# Side-chain swaps in an antibody Fv against an ACB domain-containing protein

Target, an ACB domain-containing protein from Dothideomycetes: MAPSAEFTKAADDSKKLKQKPNNDELLELYALYKIGNGEDISKVSKPGMFDLTGKAKYNAWQKEVEAGTSAADAQKKYVAKVKELQSKYGSN

Starting Fv (heavy chain H: and light chain L:, each numbered sequentially; target residues take no prefix): VH: EVKLVESGGGLVAPGGSLKLSCAASGFTFSSYEFSWVRQTPEKRLEWVAYINRDSSKIYYPDTVKGRFTISRDNAKNTLYLQMSSLKSEDTAIYYCIRIEGYLGYWGQGTTLTVSS VL: DVLMTQTPLSLPVSLGDQASISCRSSQTLEDELGLIGLEWYLQKPGQSPKLLIYRVSKRYSGVPDRFSGSGSGTDFTLKISRVEAEDLGVYYCFQGLGKTATFGGGTKLEIK

A model of the two together, with the target as the first chain:
Amino acid sequence: MAPSAEFTKAADDSKKLKQKPNNDELLELYALYKIGNGEDISKVSKPGMFDLTGKAKYNAWQKEVEAGTSAADAQKKYVAKVKELQSKYGSN
Amino acid sequence: EVKLVESGGGLVAPGGSLKLSCAASGFTFSSYEFSWVRQTPEKRLEWVAYINRDSSKIYYPDTVKGRFTISRDNAKNTLYLQMSSLKSEDTAIYYCIRIEGYLGYWGQGTTLTVSS
Amino acid sequence: DVLMTQTPLSLPVSLGDQASISCRSSQTLEDELGLIGLEWYLQKPGQSPKLLIYRVSKRYSGVPDRFSGSGSGTDFTLKISRVEAEDLGVYYCFQGLGKTATFGGGTKLEIK
């Protein structure tokens, strides 16, 4: 499924925030982005024990997959989250 | 109750060898990854070995690579560290660690002293 | 290898004081998204190290809210808002990059 125009714009906008989001916000965006693009977690290797950020990303993605979030819903949630972060941090 | 009990530490001359054991109980041993971390007399912490559940991934830092070998026997619920070509800088308390996504459950440690 | 430098090496305090411990890495700990996995451990006297903080600022289960972590890039701080006797011990920062990992040299929190 092709990403919506709103989703594509939100992905660009997420890189233009005046302040960097915290780890939890970044992980939420990451998980929704992977699902929204239709990426298949079963096709990636689990990160190594000492890859601390890779483990966090994989676990956030896996948790969102287990929640049953569809690609379409992930795109909508991603857009909403980026708008929330723009309000919180400002945008360029 | 989760238990990790290290043993096999002692006094060894430089160049010598020693094998540490870590006996595990209170959990499904084969479901976990493990590490060895040592604490020097100066209180520095250094990881020295990692092993995954089926021993297919094993990692060492350069300081011990080629001298230390981690292994596990899932049937005996036991983790091992074979150490050879020991040096005075290997003197430390050695901890067996059950990995829980972080260095989460540490044994009480067994002490290695390398001295002439 | 990533070098982790902690300051101070020893931090004498009175109970009830605020304490601040610094950890600096020799290279950025941020990944391509800006995520950072830095952890803090406390080793109390006679005990093994225990996880306090993960991902820079998240308190592990059961850790009191007087502990807080912050930082970005190469500079990280652990703060204790009101030191209690049970907080005494050696604090270590910890990072992991792929197949290897490093601890900081430790900071001993002790009574004046």
């Amino acid at each position: 499924m092709a990403p919506s125009a709103e989703f594509t714009k939100a992905a660009d906008d997420s890189k233009k925030l005046k302040q960097k989001p915290n780890n939890d916000e970044l992980l939420e965006l990451y998980a929704l982005y992977k699902i929204g693009n239709g990426e298949d977690i079963s096709k990636v290797s689990k990160p190594g024990m000492f890859d601390l950020t890779g483990k966090a990303k994989y676990n956030a993605w896996q948790k969102e997959v287990e929640a049953g979030t569809s690609a379409a819903d992930a795109q909508k949630k991603y857009v909403a989250k980026v708008k929330e972060l723009q309000s919180k941090y400002g945008s360029n | 109750e989760v238990k990790l009990v290290e043993s096999g530490g002692g006094l060894v001359a430089p160049g010598g060898s020693l094998k540490l054991s870590c006996a595990a109980s209170g959990f499904t041993f084969s479901s976990y990854e493990f590490s060895w971390v040592r604490q020097t007399p100066e209180k520095r912490l250094e990881w020295v070995a990692y092993i995954n559940r089926d021993s297919s991934k094993i990692y060492y830092p350069d300081t011990v690579k080629g001298r230390f070998t981690i292994s596990r026997d899932n049937a005996k619920n036991t983790l091992y560290l074979q150490m050879s070509s020991l040096k005075s800088e290997d003197t430390a308390i050695y901890y067996c660690i059950r990995i829980e996504g972080y260095l989460g459950y540490w044994g009480q440690g067994t002490t290695l002293t390398v001295s002439s | 290898d990533v070098l982790m430098t902690q300051t101070p090496l020893s931090l004498p305090v009175s109970l009830g004081d605020q304490a601040s411990i610094s950890c600096r890495s020799s290279q950025t700990l941020e990944d391509e998204l800006g995520l950072i996995g830095l952890e803090w451990y406390l080793q109390k006297p006679g005990q093994s190290p225990k996880l306090l903080i993960y991902r820079v600022s998240k308190r592990y289960s059961g850790v009191p809210d007087r502990f807080s972590g912050s930082g970005s890039g190469t500079d990280f701080t652990l703060k204790i808002s009101r030191v209690e006797a049970e907080d005494l011990g050696v604090y270590y920062c910890f990072q992991g990059l792929g197949k290897t990992a490093t601890f900081g040299g430790g900071t001993k929190l002790e009574i004046k």

All structures and binding effects here are computed rather than measured, and may be mistaken.

## 1. Tyrosine in place of L:Leu35

L:Leu35, in CDR-L1, nestles among the target's Asn23, Leu26, Leu27, Thr53 and Lys57. If tyrosine replaces it, predicted binding drops steeply, so the starting design remains the incumbent, the best so far.

The ring meets Asn23, Leu52 and Ala56 as the Fv moves, and L:Glu30 and L:Asp31 lose their bonds to Lys20 and Thr53. Tyrosine is probably too large for this hollow.

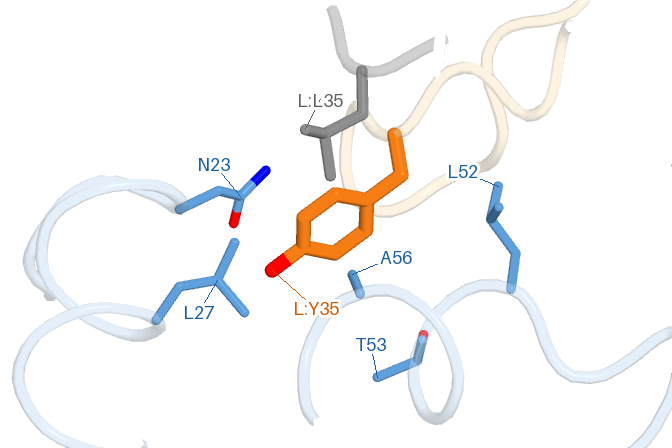
Tyrosine in place of L:Leu35 near Asn23, Leu27, Leu52, Thr53 and Ala56, with the old binder overlaid on the new pose (old side chain gray, new orange, target blue). Here and below, any dashes link polar atoms that lie close in one sampled model; the text counts only contacts that most of the models share.

## 2. Leucine in place of H:Ile99, tryptophan in place of H:Gly104

In CDR-H3, H:Ile99 rests against Met49, while H:Gly104 has no lasting target contact. Set against the incumbent, this variant is computed to be superior, and both swaps carry forward.

H:Leu99 touches Met49 and Phe50, and H:Trp104 also reaches Phe50. H:Glu33 gains a hydrogen bond to the Met49 backbone, though H:Tyr50 and H:Leu103 let go of that residue. Fuller burial of the greasy Phe50 ring likely helps, but the credit belongs to the pair.

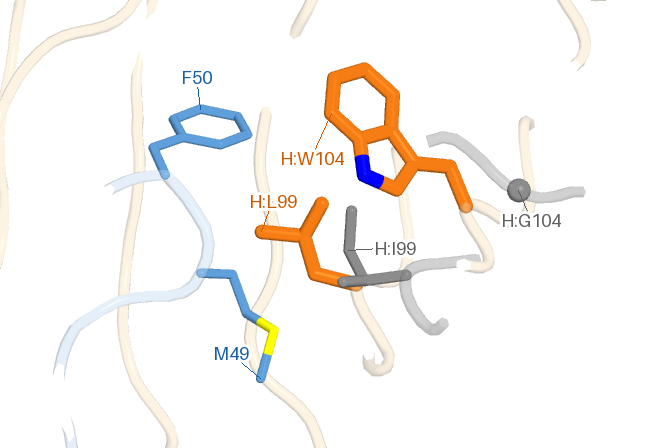
Leucine in place of H:Ile99 and tryptophan in place of H:Gly104, with Met49 and Phe50.

## 3. Aspartate in place of H:Glu100

H:Glu100, in CDR-H3, only grazes Met49. According to the prediction, the aspartate variant binds about as well as the incumbent, which stays.

The shorter acid makes no regular contact, suggesting that the glutamate's touch is worth little.

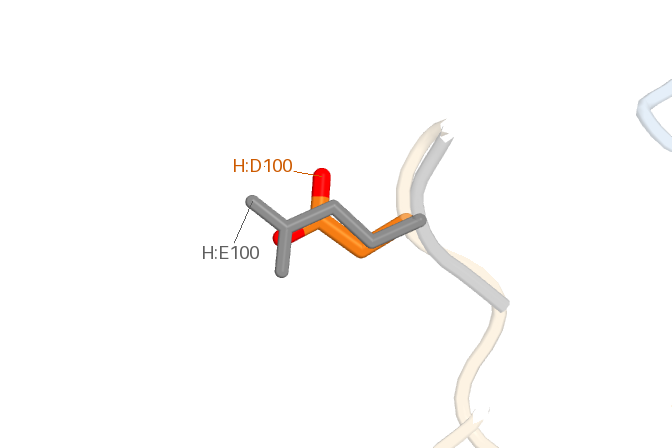
Aspartate in place of H:Glu100, with no target residue near enough to draw.

## 4. Valine in place of both L:Gly37 and L:Gly96

L:Gly37 in CDR-L1 brushes Leu52 and Thr53, and L:Gly96 in CDR-L3 shares a backbone hydrogen bond with Leu52. With both valines, the grip on the target should weaken greatly, and neither is kept.

The Fv docks differently. L:Val37 skims Leu52 and Lys55, while L:Val96 leans on Phe50 without the backbone bond. Glycine permits close approach and unusual backbone angles, and one or both sites may need that.

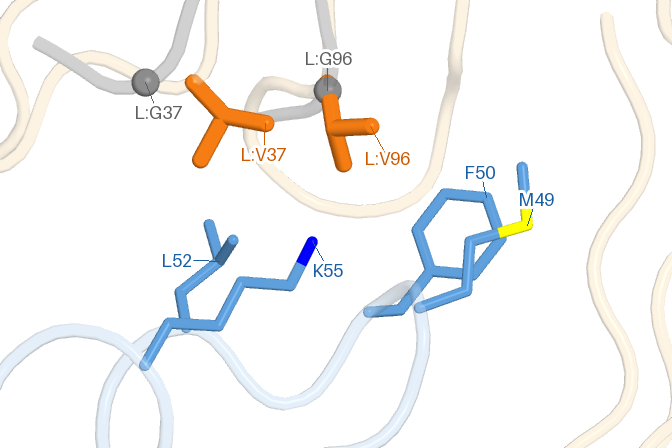
Valines in place of L:Gly37 and L:Gly96 near Met49, Phe50, Leu52 and Lys55, with the old binder overlaid on the new pose.

## 5. Phenylalanine in place of L:Glu32

L:Glu32, in CDR-L1, forms a salt bridge with Lys57. As modelled, phenylalanine is a loss for binding, and the incumbent stands.

The ring finds no stable partner, and neighboring L:Leu33 slips off Lys57. A bulky, uncharged group seems a poor match for a loop facing lysine.

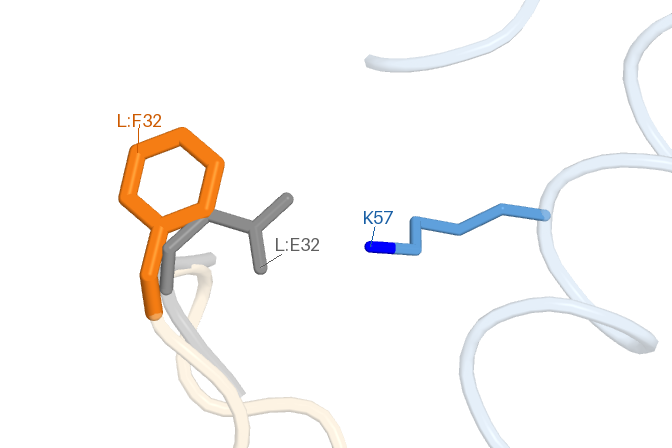
Phenylalanine in place of L:Glu32, with Lys57.

## 6. Tryptophan in place of H:Tyr102, aspartate in place of L:Gly34

H:Tyr102 in CDR-H3 lies along Lys55, and L:Gly34 in CDR-L1 makes a backbone hydrogen bond with Lys20. Swap in both and the Fv ends up a weaker predicted binder, so the pair is dropped.

Tryptophan still meets Lys55, and aspartate trades the backbone bond for a salt bridge to Lys20. However, H:Glu33 loses its bond to Met49, and H:Ser35 and H:Leu99 leave Phe50. These losses may outweigh the new charge pair, and either swap could be responsible.

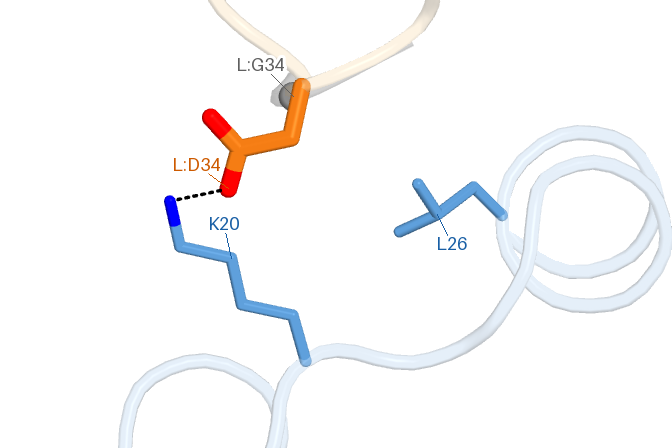
Aspartate in place of L:Gly34, with Lys20 and Leu26.

## 7. Valine in place of L:Leu35, isoleucine in place of L:Ala101

L:Leu35 occupies its hollow beside Leu27 and Thr53, while L:Ala101 in CDR-L3 touches Phe50. If both swaps are applied, computed binding goes down, leaving the incumbent unchanged.

The Fv shifts, putting valine against Leu52 and Thr53, and isoleucine against Met49 and Phe50. H:Ser35, H:Trp47 and H:Leu99 all lose Phe50. Isoleucine may crowd that ring's pocket, although this variant cannot separate the swaps.

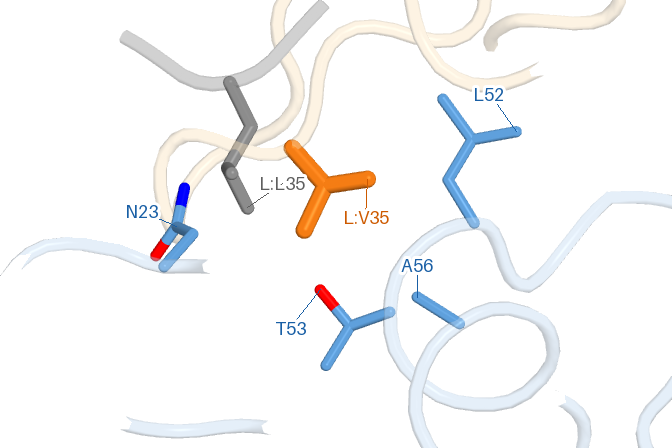
Valine in place of L:Leu35 near Asn23, Leu52, Thr53 and Ala56, with the old binder overlaid on the new pose.

## 8. Leucine in place of L:Arg55, valine in place of L:Lys58

Both CDR-L2 residues form salt bridges with Asp24. L:Arg55 also touches Leu27 and Ala56 and has a backbone hydrogen bond with Asn23. Compared with the incumbent, the variant's predicted binding is indistinguishable, and it is set aside.

Leucine retains the Asn23 bond and Ala56 contact, while valine stays clear of the target. The Asp24 bridges appear dispensable, perhaps because water competes well for these charges.

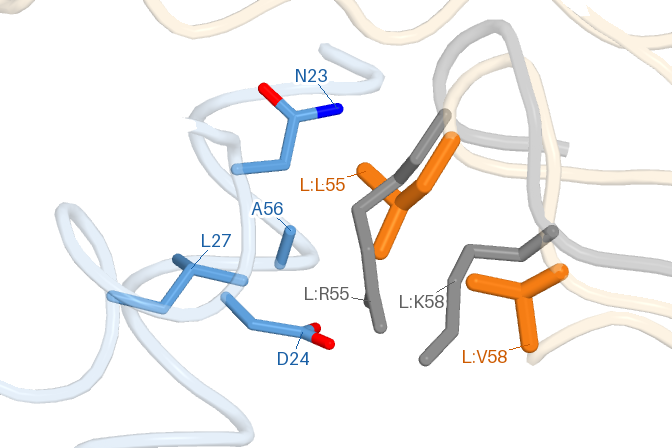
Leucine in place of L:Arg55 and valine in place of L:Lys58, with Asn23, Asp24, Leu27 and Ala56.

## 9. Methionine in place of L:Leu33, arginine in place of L:Lys58

L:Leu33 in CDR-L1 sits against Tyr30 and Lys57, and L:Lys58 pairs with Asp24. The prediction has this variant binding much like the incumbent, so neither swap is adopted.

Methionine additionally reaches Leu26, and arginine preserves the salt bridge. Each keeps its predecessor's chemistry, which may be why little changes.

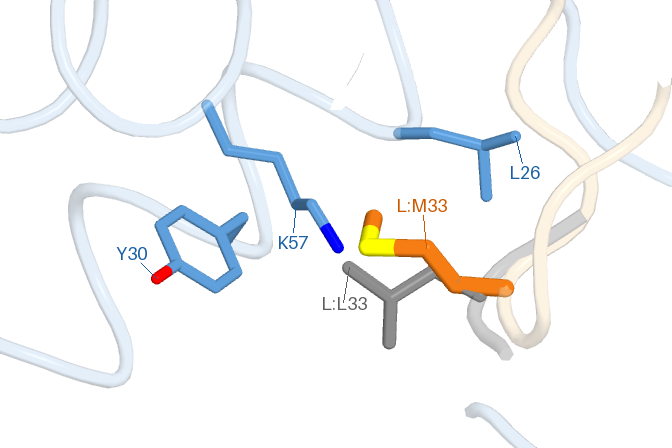
Methionine in place of L:Leu33, with Leu26, Tyr30 and Lys57.

## 10. Aspartate in place of L:Leu33, leucine in place of L:Arg55

L:Leu33 offers Tyr30 and Lys57 only a nonpolar surface, while L:Arg55 engages Asn23, Asp24, Leu27 and Ala56. When both are swapped, binding should strengthen, and this variant becomes the incumbent.

L:Asp33 loses Tyr30 but forms a salt bridge with Lys57, joining the acids L:Asp31 and L:Glu32. L:Leu55 again keeps Asn23 and Ala56. Since that leucine was part of a neutral pair in variant 8, the added negative charge is a plausible cause, but neither swap is tested alone.

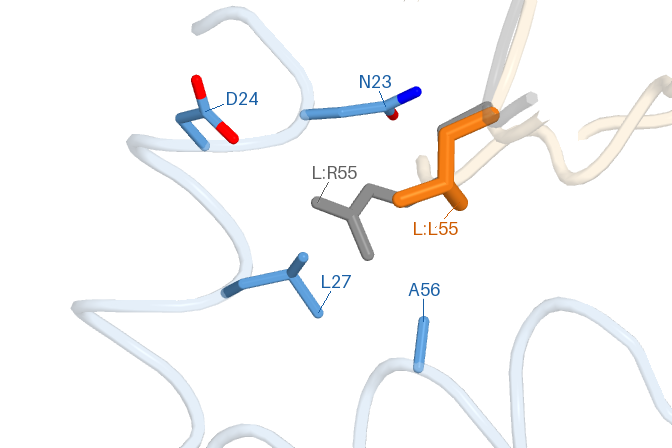
Leucine in place of L:Arg55, with Asn23, Asp24, Leu27 and Ala56.

## 11. Valine in place of L:Leu35

L:Leu35 still touches Asn23, Leu26, Leu27, Thr53 and Lys57. By the calculation, valine on its own is a gain for binding, and it carries forward.

Valine keeps Leu27, Thr53 and Lys57, and L:Asp33 now reaches Tyr30. A smaller hydrophobic group may let the loop settle closer. The contrast with variant 7 casts suspicion on L:Ile101, though the residues at L:33 and L:55 have also changed since then.

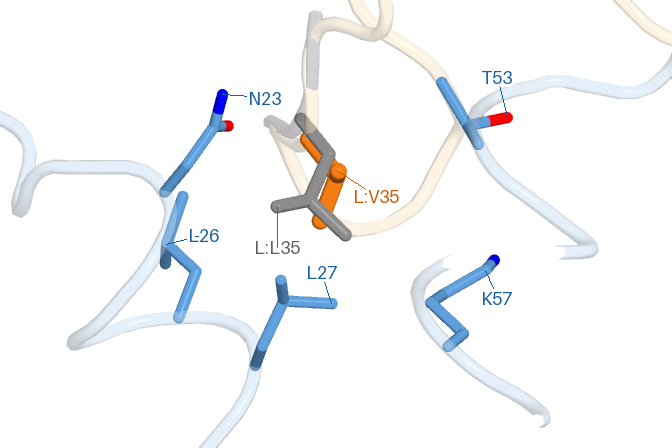
Valine in place of L:Leu35, with Asn23, Leu26, Leu27, Thr53 and Lys57.

## 12. Tryptophan in place of H:Glu33, asparagine in place of L:Asp31

H:Glu33 in CDR-H1 touches Met49 and hydrogen-bonds to its backbone. L:Asp31 in CDR-L1 hydrogen-bonds to Thr53 and pairs with Lys57. Make both swaps and the Fv is expected to bind more weakly, so the incumbent holds.

Tryptophan lies over Gly48 and Met49, and asparagine merely touches Thr53. The old polar bonds vanish, and L:Glu32 and L:Val35 also lose Lys57. Added surface contact apparently cannot repay this, whichever swap matters more.

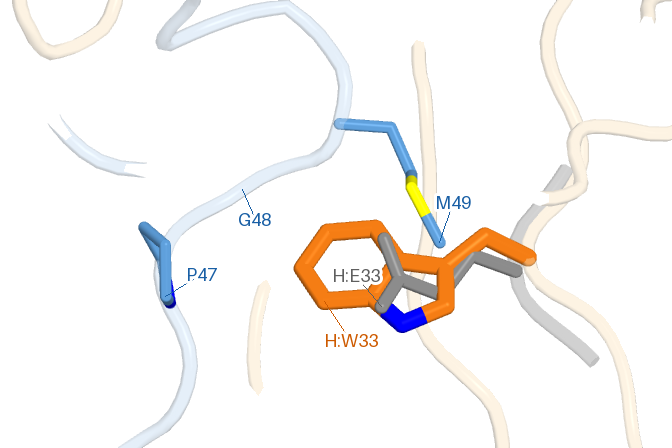
Tryptophan in place of H:Glu33, with Pro47, Gly48 and Met49.

## 13. Tryptophan in place of L:Phe94

L:Phe94, in CDR-L3, presses against Phe50 and Leu52. If it becomes tryptophan, modelled binding falls, and phenylalanine stays.

Tryptophan has the same partners, but H:Leu99 loses Phe50 and H:Glu33 loses its Met49 bond, even as H:Tyr50 gains Phe50. The larger ring probably nudges the target loop out of its snug fit.

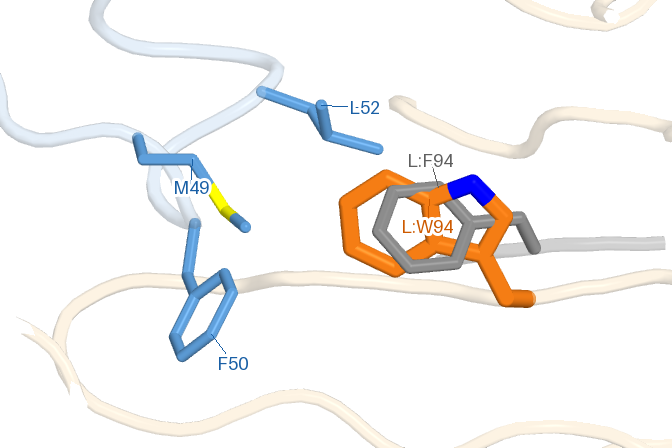
Tryptophan in place of L:Phe94, with Met49, Phe50 and Leu52.

## 14. Aspartate in place of L:Val35

L:Val35 is tucked against Leu27, Thr53 and Lys57. Measured only against the incumbent's prediction, the aspartate variant is far inferior and is discarded.

Aspartate abandons those partners for a hydrogen bond to Asn23. The Fv moves, and H:Glu33 loses Met49. Although Lys57 is nearby, this hollow seems to need a nonpolar occupant, since burying a charge is costly.

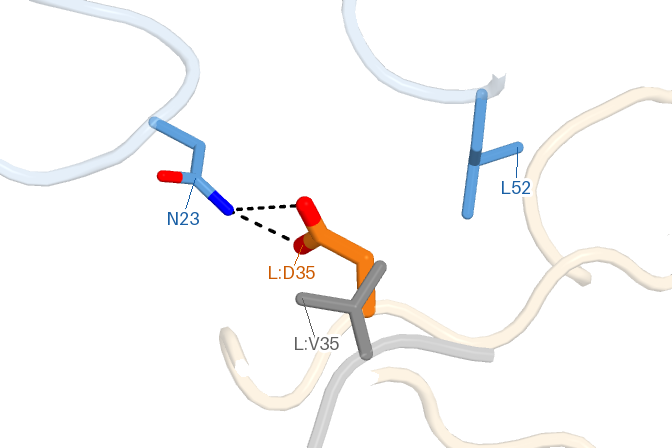
Aspartate in place of L:Val35 near Asn23 and Leu52, with the old binder overlaid on the new pose.

## 15. Glutamate in place of L:Lys58, proline in place of L:Gly98

L:Lys58 pairs with Asp24, and L:Gly98 in CDR-L3 lightly touches Phe50 and Asp51. According to the prediction, this variant binds about the same as the incumbent, which is retained.

Glutamate puts a like charge beside Asp24, while proline rests on Asp51 and L:Leu97 gains a backbone bond with Phe50. H:Lys57 loses its bond to the Lys46 backbone. The effects may cancel, but variants 8 and 9 also suggest that L:58 matters little.

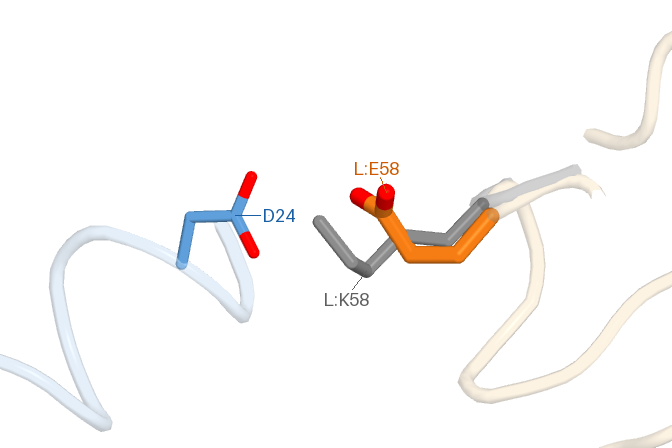
Glutamate in place of L:Lys58, with Asp24.

## 16. Aspartate in place of L:Glu32

L:Glu32 reaches Lys57 through a salt bridge. When it is shortened to aspartate, binding should remain essentially unchanged, and glutamate is kept.

Aspartate makes no persistent contact, so the bridge itself looks optional. Phenylalanine's cost in variant 5 may instead reflect its bulk or lack of charge, though the loop has since gained L:Asp33.

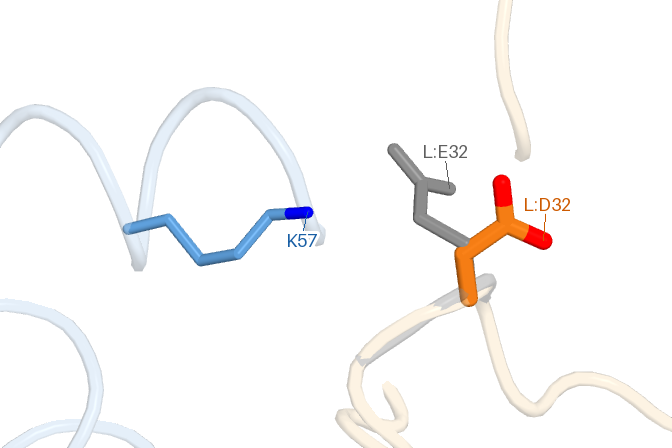
Aspartate in place of L:Glu32, with Lys57.

## The resulting design

The best design is variant 11, carrying H:Leu99, H:Trp104, L:Asp33, L:Val35 and L:Leu55. It is predicted to bind far better than the start, with a confidently modelled interface.

Final sequences: VH: EVKLVESGGGLVAPGGSLKLSCAASGFTFSSYEFSWVRQTPEKRLEWVAYINRDSSKIYYPDTVKGRFTISRDNAKNTLYLQMSSLKSEDTAIYYCIRLEGYLWYWGQGTTLTVSS VL: DVLMTQTPLSLPVSLGDQASISCRSSQTLEDEDGVIGLEWYLQKPGQSPKLLIYLVSKRYSGVPDRFSGSGSGTDFTLKISRVEAEDLGVYYCFQGLGKTATFGGGTKLEIK

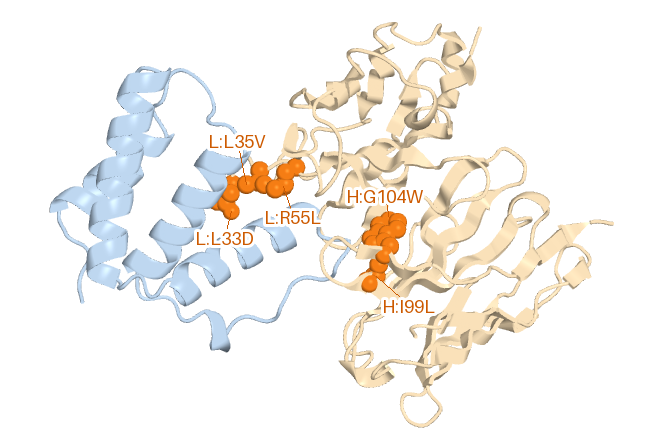
The whole final complex, target pale blue and binder pale orange, with side chains that differ from the start as orange spheres.

## What this target wants from a binder

Around the target's Met49, Phe50 and Leu52 loop, the predictions favor a close, largely hydrophobic enclosure: H:Trp47, H:Leu99, H:Trp104, L:Phe94 and a small L:Ala101, with H:Glu33 bonding to the Met49 backbone. More bulk at L:94 is disfavored, and possibly at L:101.

Against the target's helices, they favor a small nonpolar residue at L:35, with valine best among those tried and tyrosine and aspartate strongly disfavored. Beside Lys57 they favor acids at L:31 to L:33, and disfavor phenylalanine at L:32.

The predictions also support keeping L:Gly34, L:Gly37 and L:Gly96, although each is changed only within a pair. Salt bridges to Asp24 and acid length at H:100 or L:32 appear to matter little. New contacts are best avoided when they displace the fit around Phe50 or the seating of CDR-L1.